Nanobody design against a STAS domain-containing protein from Succinimonas

Target sequence: MDITITENDTHTLMAVSGRIDAITSPDLDAKFNEYHENARKKAAKLPVVLDLSQAEYISSAGLRSVLKMAKTCNAEKNRLLICGIQPLVYEVFRISGFVSILTIVNTREDALAML

Starting nanobody, numbered sequentially along the chain: DVQLVESGGGSVQAGGSLRLSCAASGRSLSGYIVAWFRQAPGKEREFVVAILRDLDLTSYADSVKGRFTISVDNAKDTVYLQMNSLKPEDTAVYYCAAFELSSSSDKLELYWGLGTQVTVSS

Predicted structure:
Amino acid sequence: MDITITENDTHTLMAVSGRIDAITSPDLDAKFNEYHENARKKAAKLPVVLDLSQAEYISSAGLRSVLKMAKTCNAEKNRLLICGIQPLVYEVFRISGFVSILTIVNTREDALAML
Amino acid sequence: DVQLVESGGGSVQAGGSLRLSCAASGRSLSGYIVAWFRQAPGKEREFVVAILRDLDLTSYADSVKGRFTISVDNAKDTVYLQMNSLKPEDTAVYYCAAFELSSSSDKLELYWGLGTQVTVSS
């Protein structure tokens, strides 16, 4: 699993590739927590775009990590937009019942258009 | 293996209230998403509400926000759905569902109760 974080004037892009499972989700948690703590110090809360277009698999552990990210963003009144979810991965999100509290769009372009 | 038991269904007049319960036999639902779904005759099963206890997260369908409240009794390991201001459109079989969500598990297992009937008369 690889994670890239790109910051710009309008948003932070987190792009994730590979598998998000019980082995790899701690790395996703750690990367987000590090980013979040640094952003709090700057007192500038840009929207976060989580791009899952290269994430081929997500387990229950991976879904939990995404829900933790969503909770953190919501507590800080910061937007989290999730894009590029592959169909099989989307079913994991849908089954959870928490799709309605997530902002999920088809493409990165769609997410950026909502900023 | 998780076995879910719903209770509290029944018939009420429009504007009335009901309280549904969901419990798992012999197992804690800590670490699970517990959700309520409903299915009216001739319609697909639809999401009503979910709670993830250990992250203190709740999610409500728009059609029930402000009227329904999900809660947990940790001592009894029981999830409740308080339904107020009931409408005829709320008439359905209500299903409790549990989805294991563990930081150390890759399992994607969903458990369903047998359902409890809620009927709201105009």

All structures and effects described here were computed, and none was confirmed by experiment.

Mutant 1. The changes L55Y/S59Y both fell in the nanobody's CDR2. L55 had packed against target R64 and K68, with a backbone hydrogen bond to K71. Nanobody S59 had rested on target F98 and hydrogen-bonded to S100 and the G97 backbone. The pair ranked worse than the starting design. No reliable binding arrangement emerged, so although either tyrosine may have been too bulky, neither could be singled out.

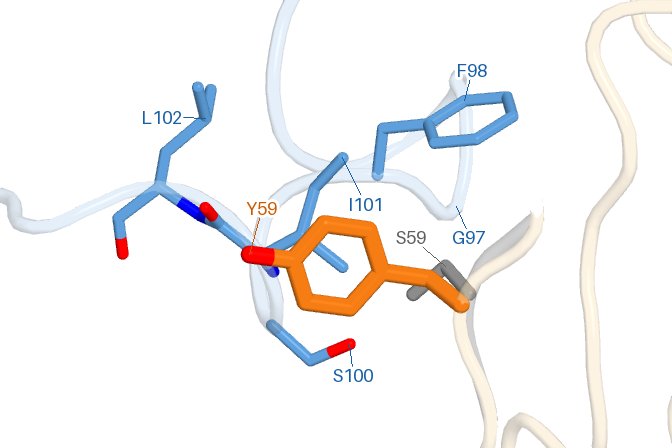
S59Y, overlaid on the earlier pose near target G97, F98, S100 and I101, with the old side chain gray, the new one orange and the target blue. Throughout, dashed lines are the polar contacts of just the one model drawn; only those that persist from model to model count as bonds in the text.

Mutant 2. I51Y/S59Y/K107S was also made from the starting design. In CDR2, I51 had grazed target F98 and S59 had bonded to G97 and S100, while K107 in CDR3 had made a backbone hydrogen bond to target S60. The predicted effect was negative. Y51 found no lasting contact, and S107 kept the backbone bond. Y59 lay against target S100 and I101 without the serine's hydrogen bonds, and nanobody L52 lost touch with F98. Disruption around F98 was a plausible cause.

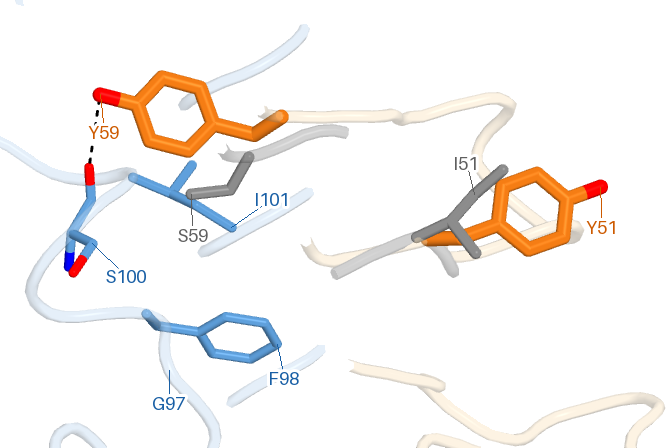
S59Y and I51Y beside target G97, F98, S100 and I101.

Mutant 3. L55V/S59Y/L110D altered the leucine on target R64 and K68, the serine beside target F98, and a CDR3 leucine that had no stable contact. By the model, this mutant was far less likely to bind than the starting design. Its placement on the target was uncertain, so no new contacts could be read. Every mutant with S59Y had now fared badly, but always with other changes present.

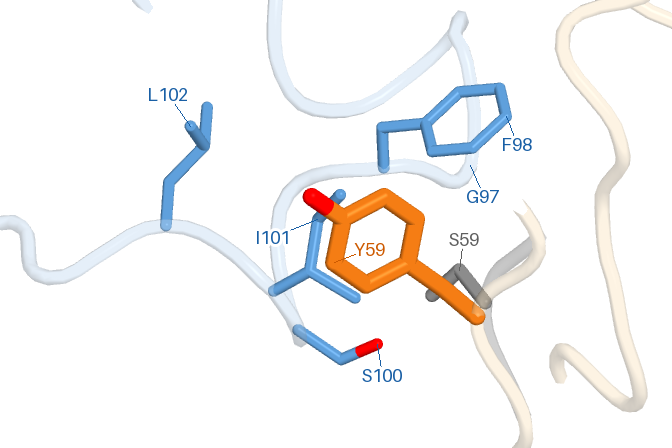
S59Y, overlaid on the earlier pose near target G97, F98, S100 and I101.

Mutant 4. K107S/L108Q changed adjacent CDR3 residues. K107 had bonded to target S60 through its backbone, and L108 had packed against target S60 and V92. The pair was expected to help, and it became the best design so far. S107 preserved the backbone bond, while Q108 lay against target S59 and hydrogen-bonded to Y57 and the I58 backbone. Nanobody L55 also gained contact with target L67, and F99 with S60. Glutamine's amide may have suited this polar loop better than leucine, though the two changes were not separated.

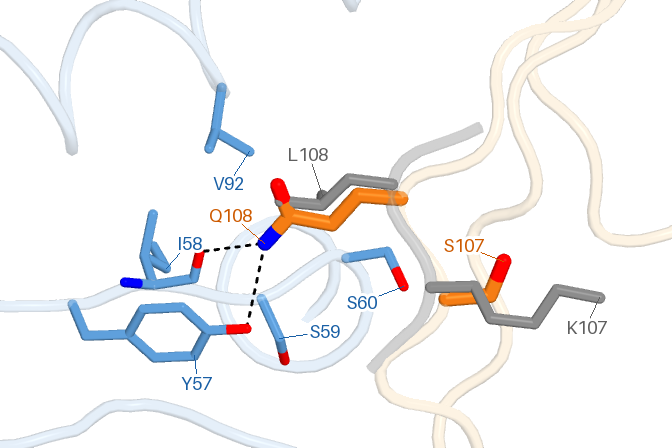
L108Q and K107S with target Y57, I58, S59, S60 and V92.

Mutant 5. S59I alone replaced the CDR2 serine that had hydrogen-bonded to target G97 and S100. It ranked worse than mutant 4. Isoleucine packed against target F98 and I101 but had no hydroxyl to make those bonds, and several contacts gained in mutant 4 disappeared. Together with the tyrosine mutants, this suggested that a small hydrogen-bonding side chain was worth more here than added hydrophobic surface.

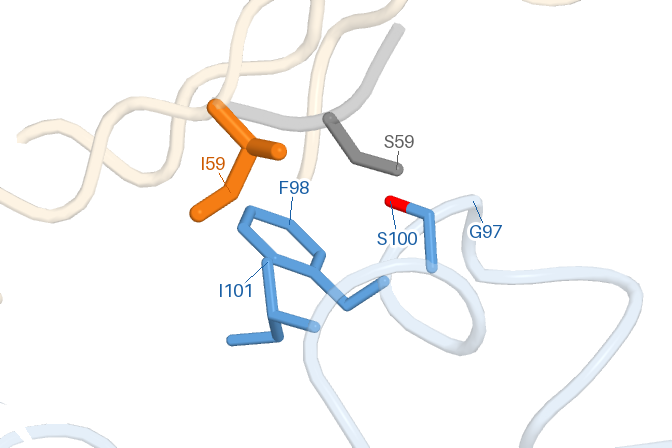
S59I next to target G97, F98, S100 and I101.

Mutant 6. L55Y/S103W placed large aromatic residues in CDR2 and CDR3. L55 had been lying on target L67 and K68, and S103 had only brushed target A22, A61 and R64. The predicted effect was strongly negative. The model could not settle on a complex, and crowding at either site remained a possible explanation.

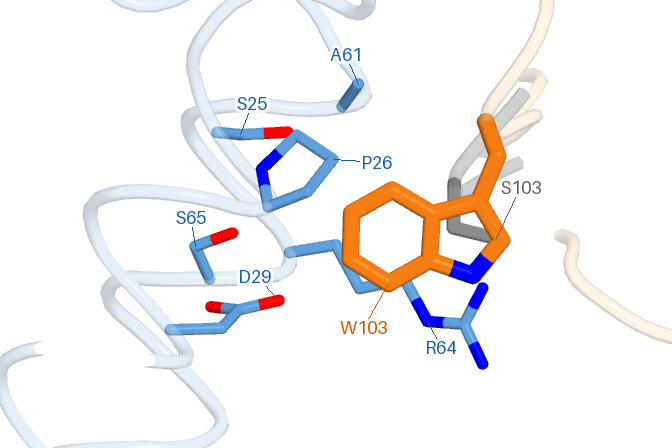
S103W near target S25, P26, D29, A61, R64 and S65.

Mutant 7. The changes were A50N/L101E/D106T. In CDR2, A50 had packed on target F98. In CDR3, L101 had packed on target S60, L63 and R64, while D106 had hydrogen-bonded to target S59 and the A22 backbone despite the like charge of nearby D21. This mutant ranked far worse than the best design so far. The nanobody shifted, and its S105 and S107 lost their backbone bonds to target S60. N50 bonded to the target backbone at S96 and G97, E101 moved to A22 and A61, and T106 merely grazed Y57. Putting a charge near hydrophobic L63 and removing the aspartate's bonds may both have contributed.

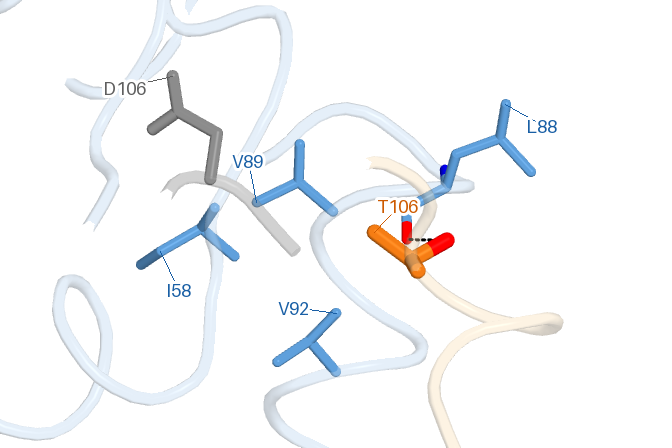
D106T with target I58, L88, V89 and V92, the old nanobody overlaid on the new pose.

Mutant 8. L52Y/D54Y replaced a CDR2 leucine that had packed on target F98 and an aspartate that had formed a salt bridge with target R64. The pair ranked about level with mutant 4, which remained the best design so far. Both tyrosines hydrogen-bonded to R64, with Y52 still on F98 and Y54 also lying against the arginine. These contacts apparently made up for the salt bridge.

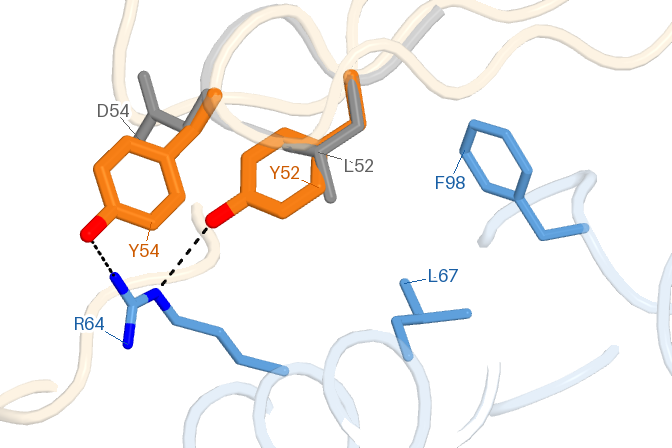
L52Y and D54Y beside target R64, L67 and F98.

Mutant 9. L55G removed the CDR2 side chain that had rested on target L67 and K68, next to a backbone bond with K71. This single change was expected to hurt greatly. No dependable pose was found. Glycine offered nothing to pack against the helix and may also have loosened the loop. Since the mutants carrying tyrosine or valine here had also ranked lower, leucine's size and shape seemed well matched to the site.

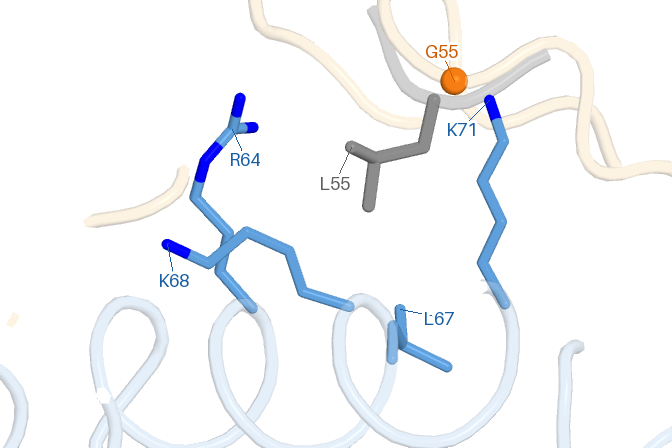
L55G, overlaid on the earlier pose near target R64, L67, K68 and K71.

Mutant 10. G31S/Y32F/S104Y changed two CDR1 residues with no persistent target contact and a CDR3 serine that had just reached target A22. The predicted effect was roughly neutral, and the changes were not kept. S31 brushed target R64, F32 stayed clear, and Y104 touched A22 only lightly. Nanobody L55 lost contact with target L67, and Q108 lost its bond to Y57. The changed positions were probably too peripheral to add much.

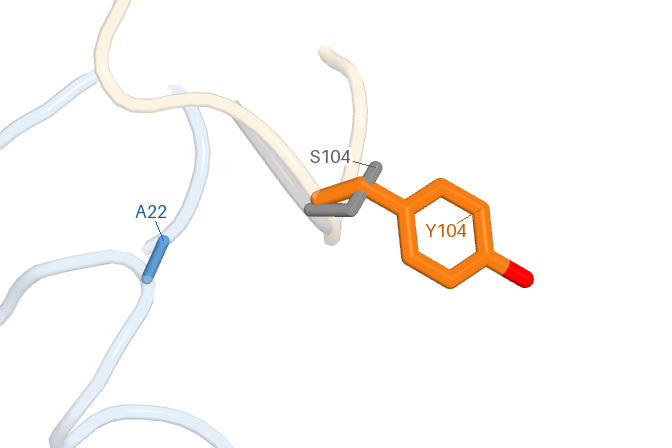
S104Y next to target A22.

Mutant 11. S105G removed the side chain of a CDR3 residue whose backbone had hydrogen-bonded to target S60. The mutant was less likely to bind, by the model. G105 kept that bond and added a backbone bond to target A61, while nanobody Q108 lost its bond to Y57. The contacts did not clearly explain the decline, although glycine may have made the loop too flexible.

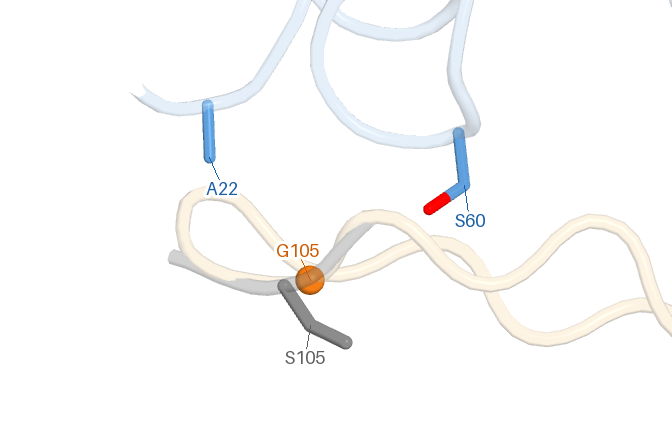
S105G with target A22 and S60.

Mutant 12. L101M exchanged the CDR3 leucine on target S60, L63 and R64 for a longer, unbranched hydrophobic residue. It ranked better and replaced mutant 4 as the best design so far. M101 retained the packing and made a backbone hydrogen bond to R64. Nanobody E100 and S107 gained backbone bonds to target S60, and F99 reached V92, although Q108 lost its bond to Y57. Methionine's flexibility probably let the loop sit more snugly against the helix.

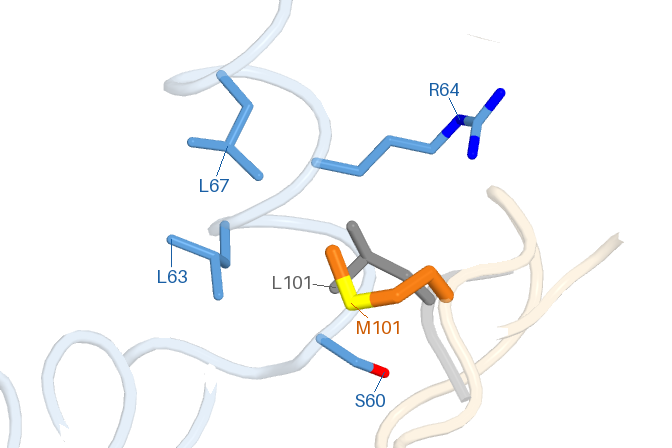
L101M against target S60, L63, R64 and L67.

Mutant 13. S102G altered the next CDR3 residue, which had made only faint contact with target A61 and R64. Relative to mutant 12, the predicted effect was negative. G102 still grazed A61, but neighboring M101 lost its backbone bond to R64. In this sequence, the serine may have helped hold that stretch of loop in place.

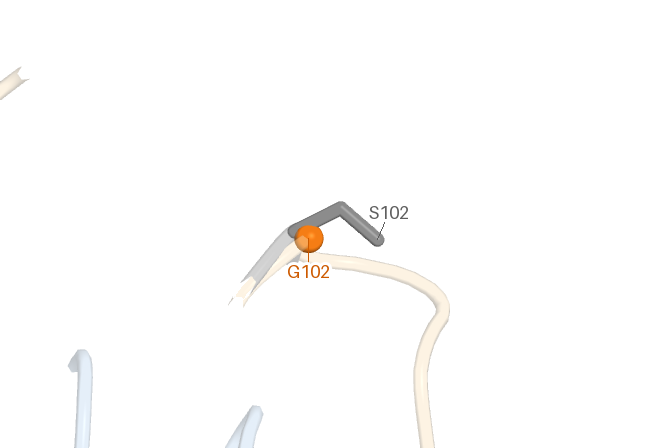
S102G, with no target residue close enough to be drawn.

Mutant 14. L110Y replaced a CDR3 leucine that by now packed against target I95. The change was expected to hurt. Y110 stayed on I95 and hydrogen-bonded to the target backbone at I95 and S96, but nanobody F99 lost its packing on V92 and S96. The larger ring may have disturbed its neighbor at a cost the new bonds did not repay.

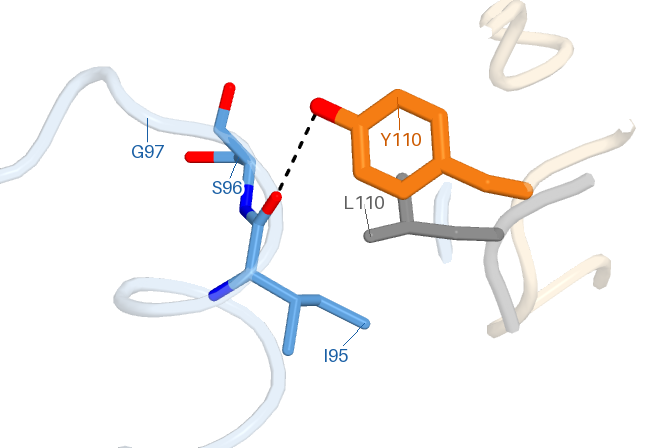
L110Y beside target I95, S96 and G97.

Mutant 15. A50N/D56F changed the CDR2 alanine on target F98 and an aspartate that had lightly touched target K71. By the model, binding became much less likely. N50 stayed on F98 and again bonded to the backbone of S96 and G97, while F56 only skimmed K71. Nanobody L57 lost contact with target I101, and F99 with V92 and S96. Both mutants containing A50N had fallen sharply, suggesting that asparagine was too large or polar here, though it was never tested alone.

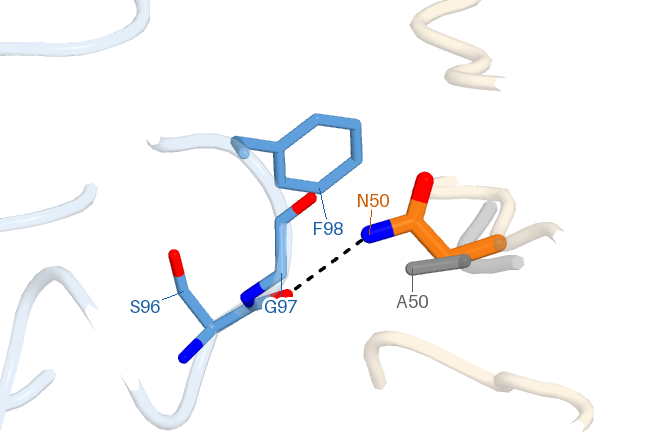
A50N with target S96, G97 and F98.

Mutant 16. S104Y was tried by itself, at the CDR3 position that had brushed target A22. It ranked worse than mutant 12. The tyrosine added no substantial contact, and nanobody F99 lost touch with target V92. The contacts left unclear why this change hurt here when mutant 10, which carried it with other changes in an earlier design, had been neutral.

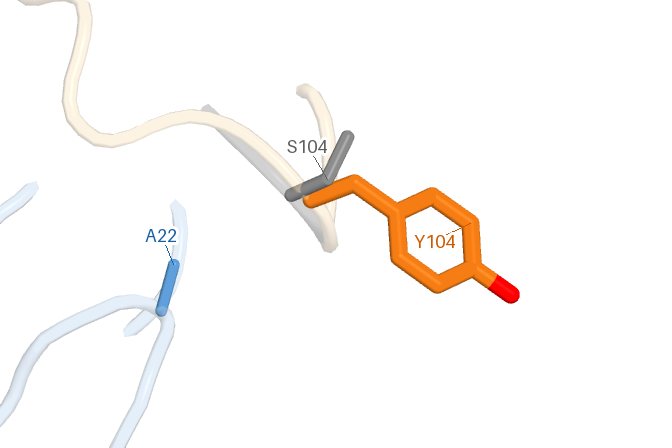
S104Y near target A22.

Mutant 17. F99M/E100D/S102G changed three CDR3 residues around M101. F99 had packed on target S60, V92, I95 and S96, E100 had made a backbone bond to S60, and S102 had grazed A61 and R64. The predicted effect was positive, and all three changes were kept. M99 packed on just S60 and I95, D100 preserved the backbone bond, and G102 faintly touched A61. With no contacts gained at these positions, the reason was not evident. Because S102G alone had hurt, the benefit probably came from F99M, E100D or the way the changes combined.

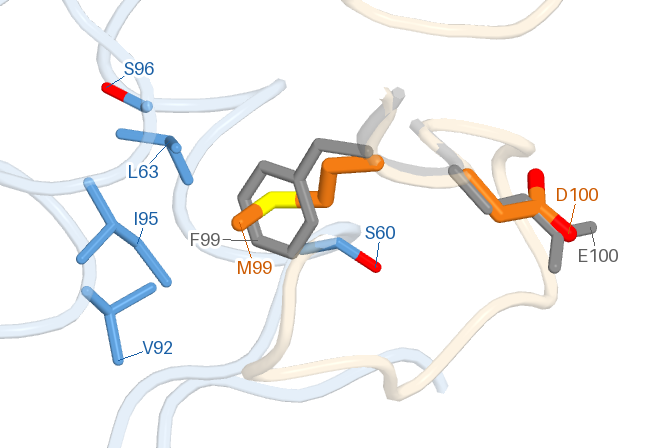
F99M and E100D with target S60, L63, V92, I95 and S96.

Mutant 17 was the best design overall. It carried F99M/E100D/L101M/S102G/K107S/L108Q, all in CDR3, and ranked far better than the starting nanobody, with a confidently predicted interface.

Final sequence: DVQLVESGGGSVQAGGSLRLSCAASGRSLSGYIVAWFRQAPGKEREFVVAILRDLDLTSYADSVKGRFTISVDNAKDTVYLQMNSLKPEDTAVYYCAAMDMGSSSDSQELYWGLGTQVTVSS

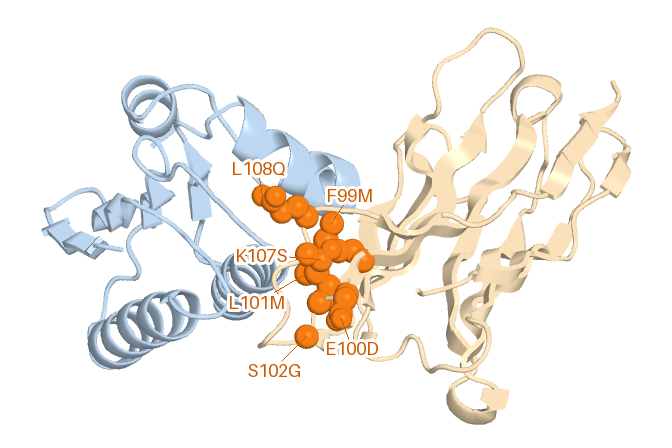
The whole final complex, with the target pale blue, the nanobody pale orange and the side chains that differ from the start as orange spheres.

Against this target, the predictions favored a binder that surrounded F98 with hydrophobic side chains, supplied by nanobody I33, A50, L52 and L57, with framework F47 on neighboring G97. They favored keeping nanobody position 50 small, serine at 59 to bond with target G97 and S100, and leucine at 55 to pack on target L67 and K68. Target R64 accepted either a salt bridge from D54 or hydrogen bonds from tyrosines at 52 and 54.

In CDR3, the predictions favored methionine at 101 against target S60, L63 and R64, with hydrophobic residues at 99 and 110 covering I95. Backbone bonds from nanobody positions 100, 105 and 107 converged on target S60, and polar D106 and Q108 met the target loops at A22 and Y57 to S59. The predictions argued against bulky residues at nanobody position 59, glycine at 55 or 105, and tyrosine at 104 or 110. Less certainly, they also disfavored asparagine at 50 and a negative charge at 101. Extra hydrogen bonds were not enough on their own, and several lower-ranking mutants gained them while losing established packing.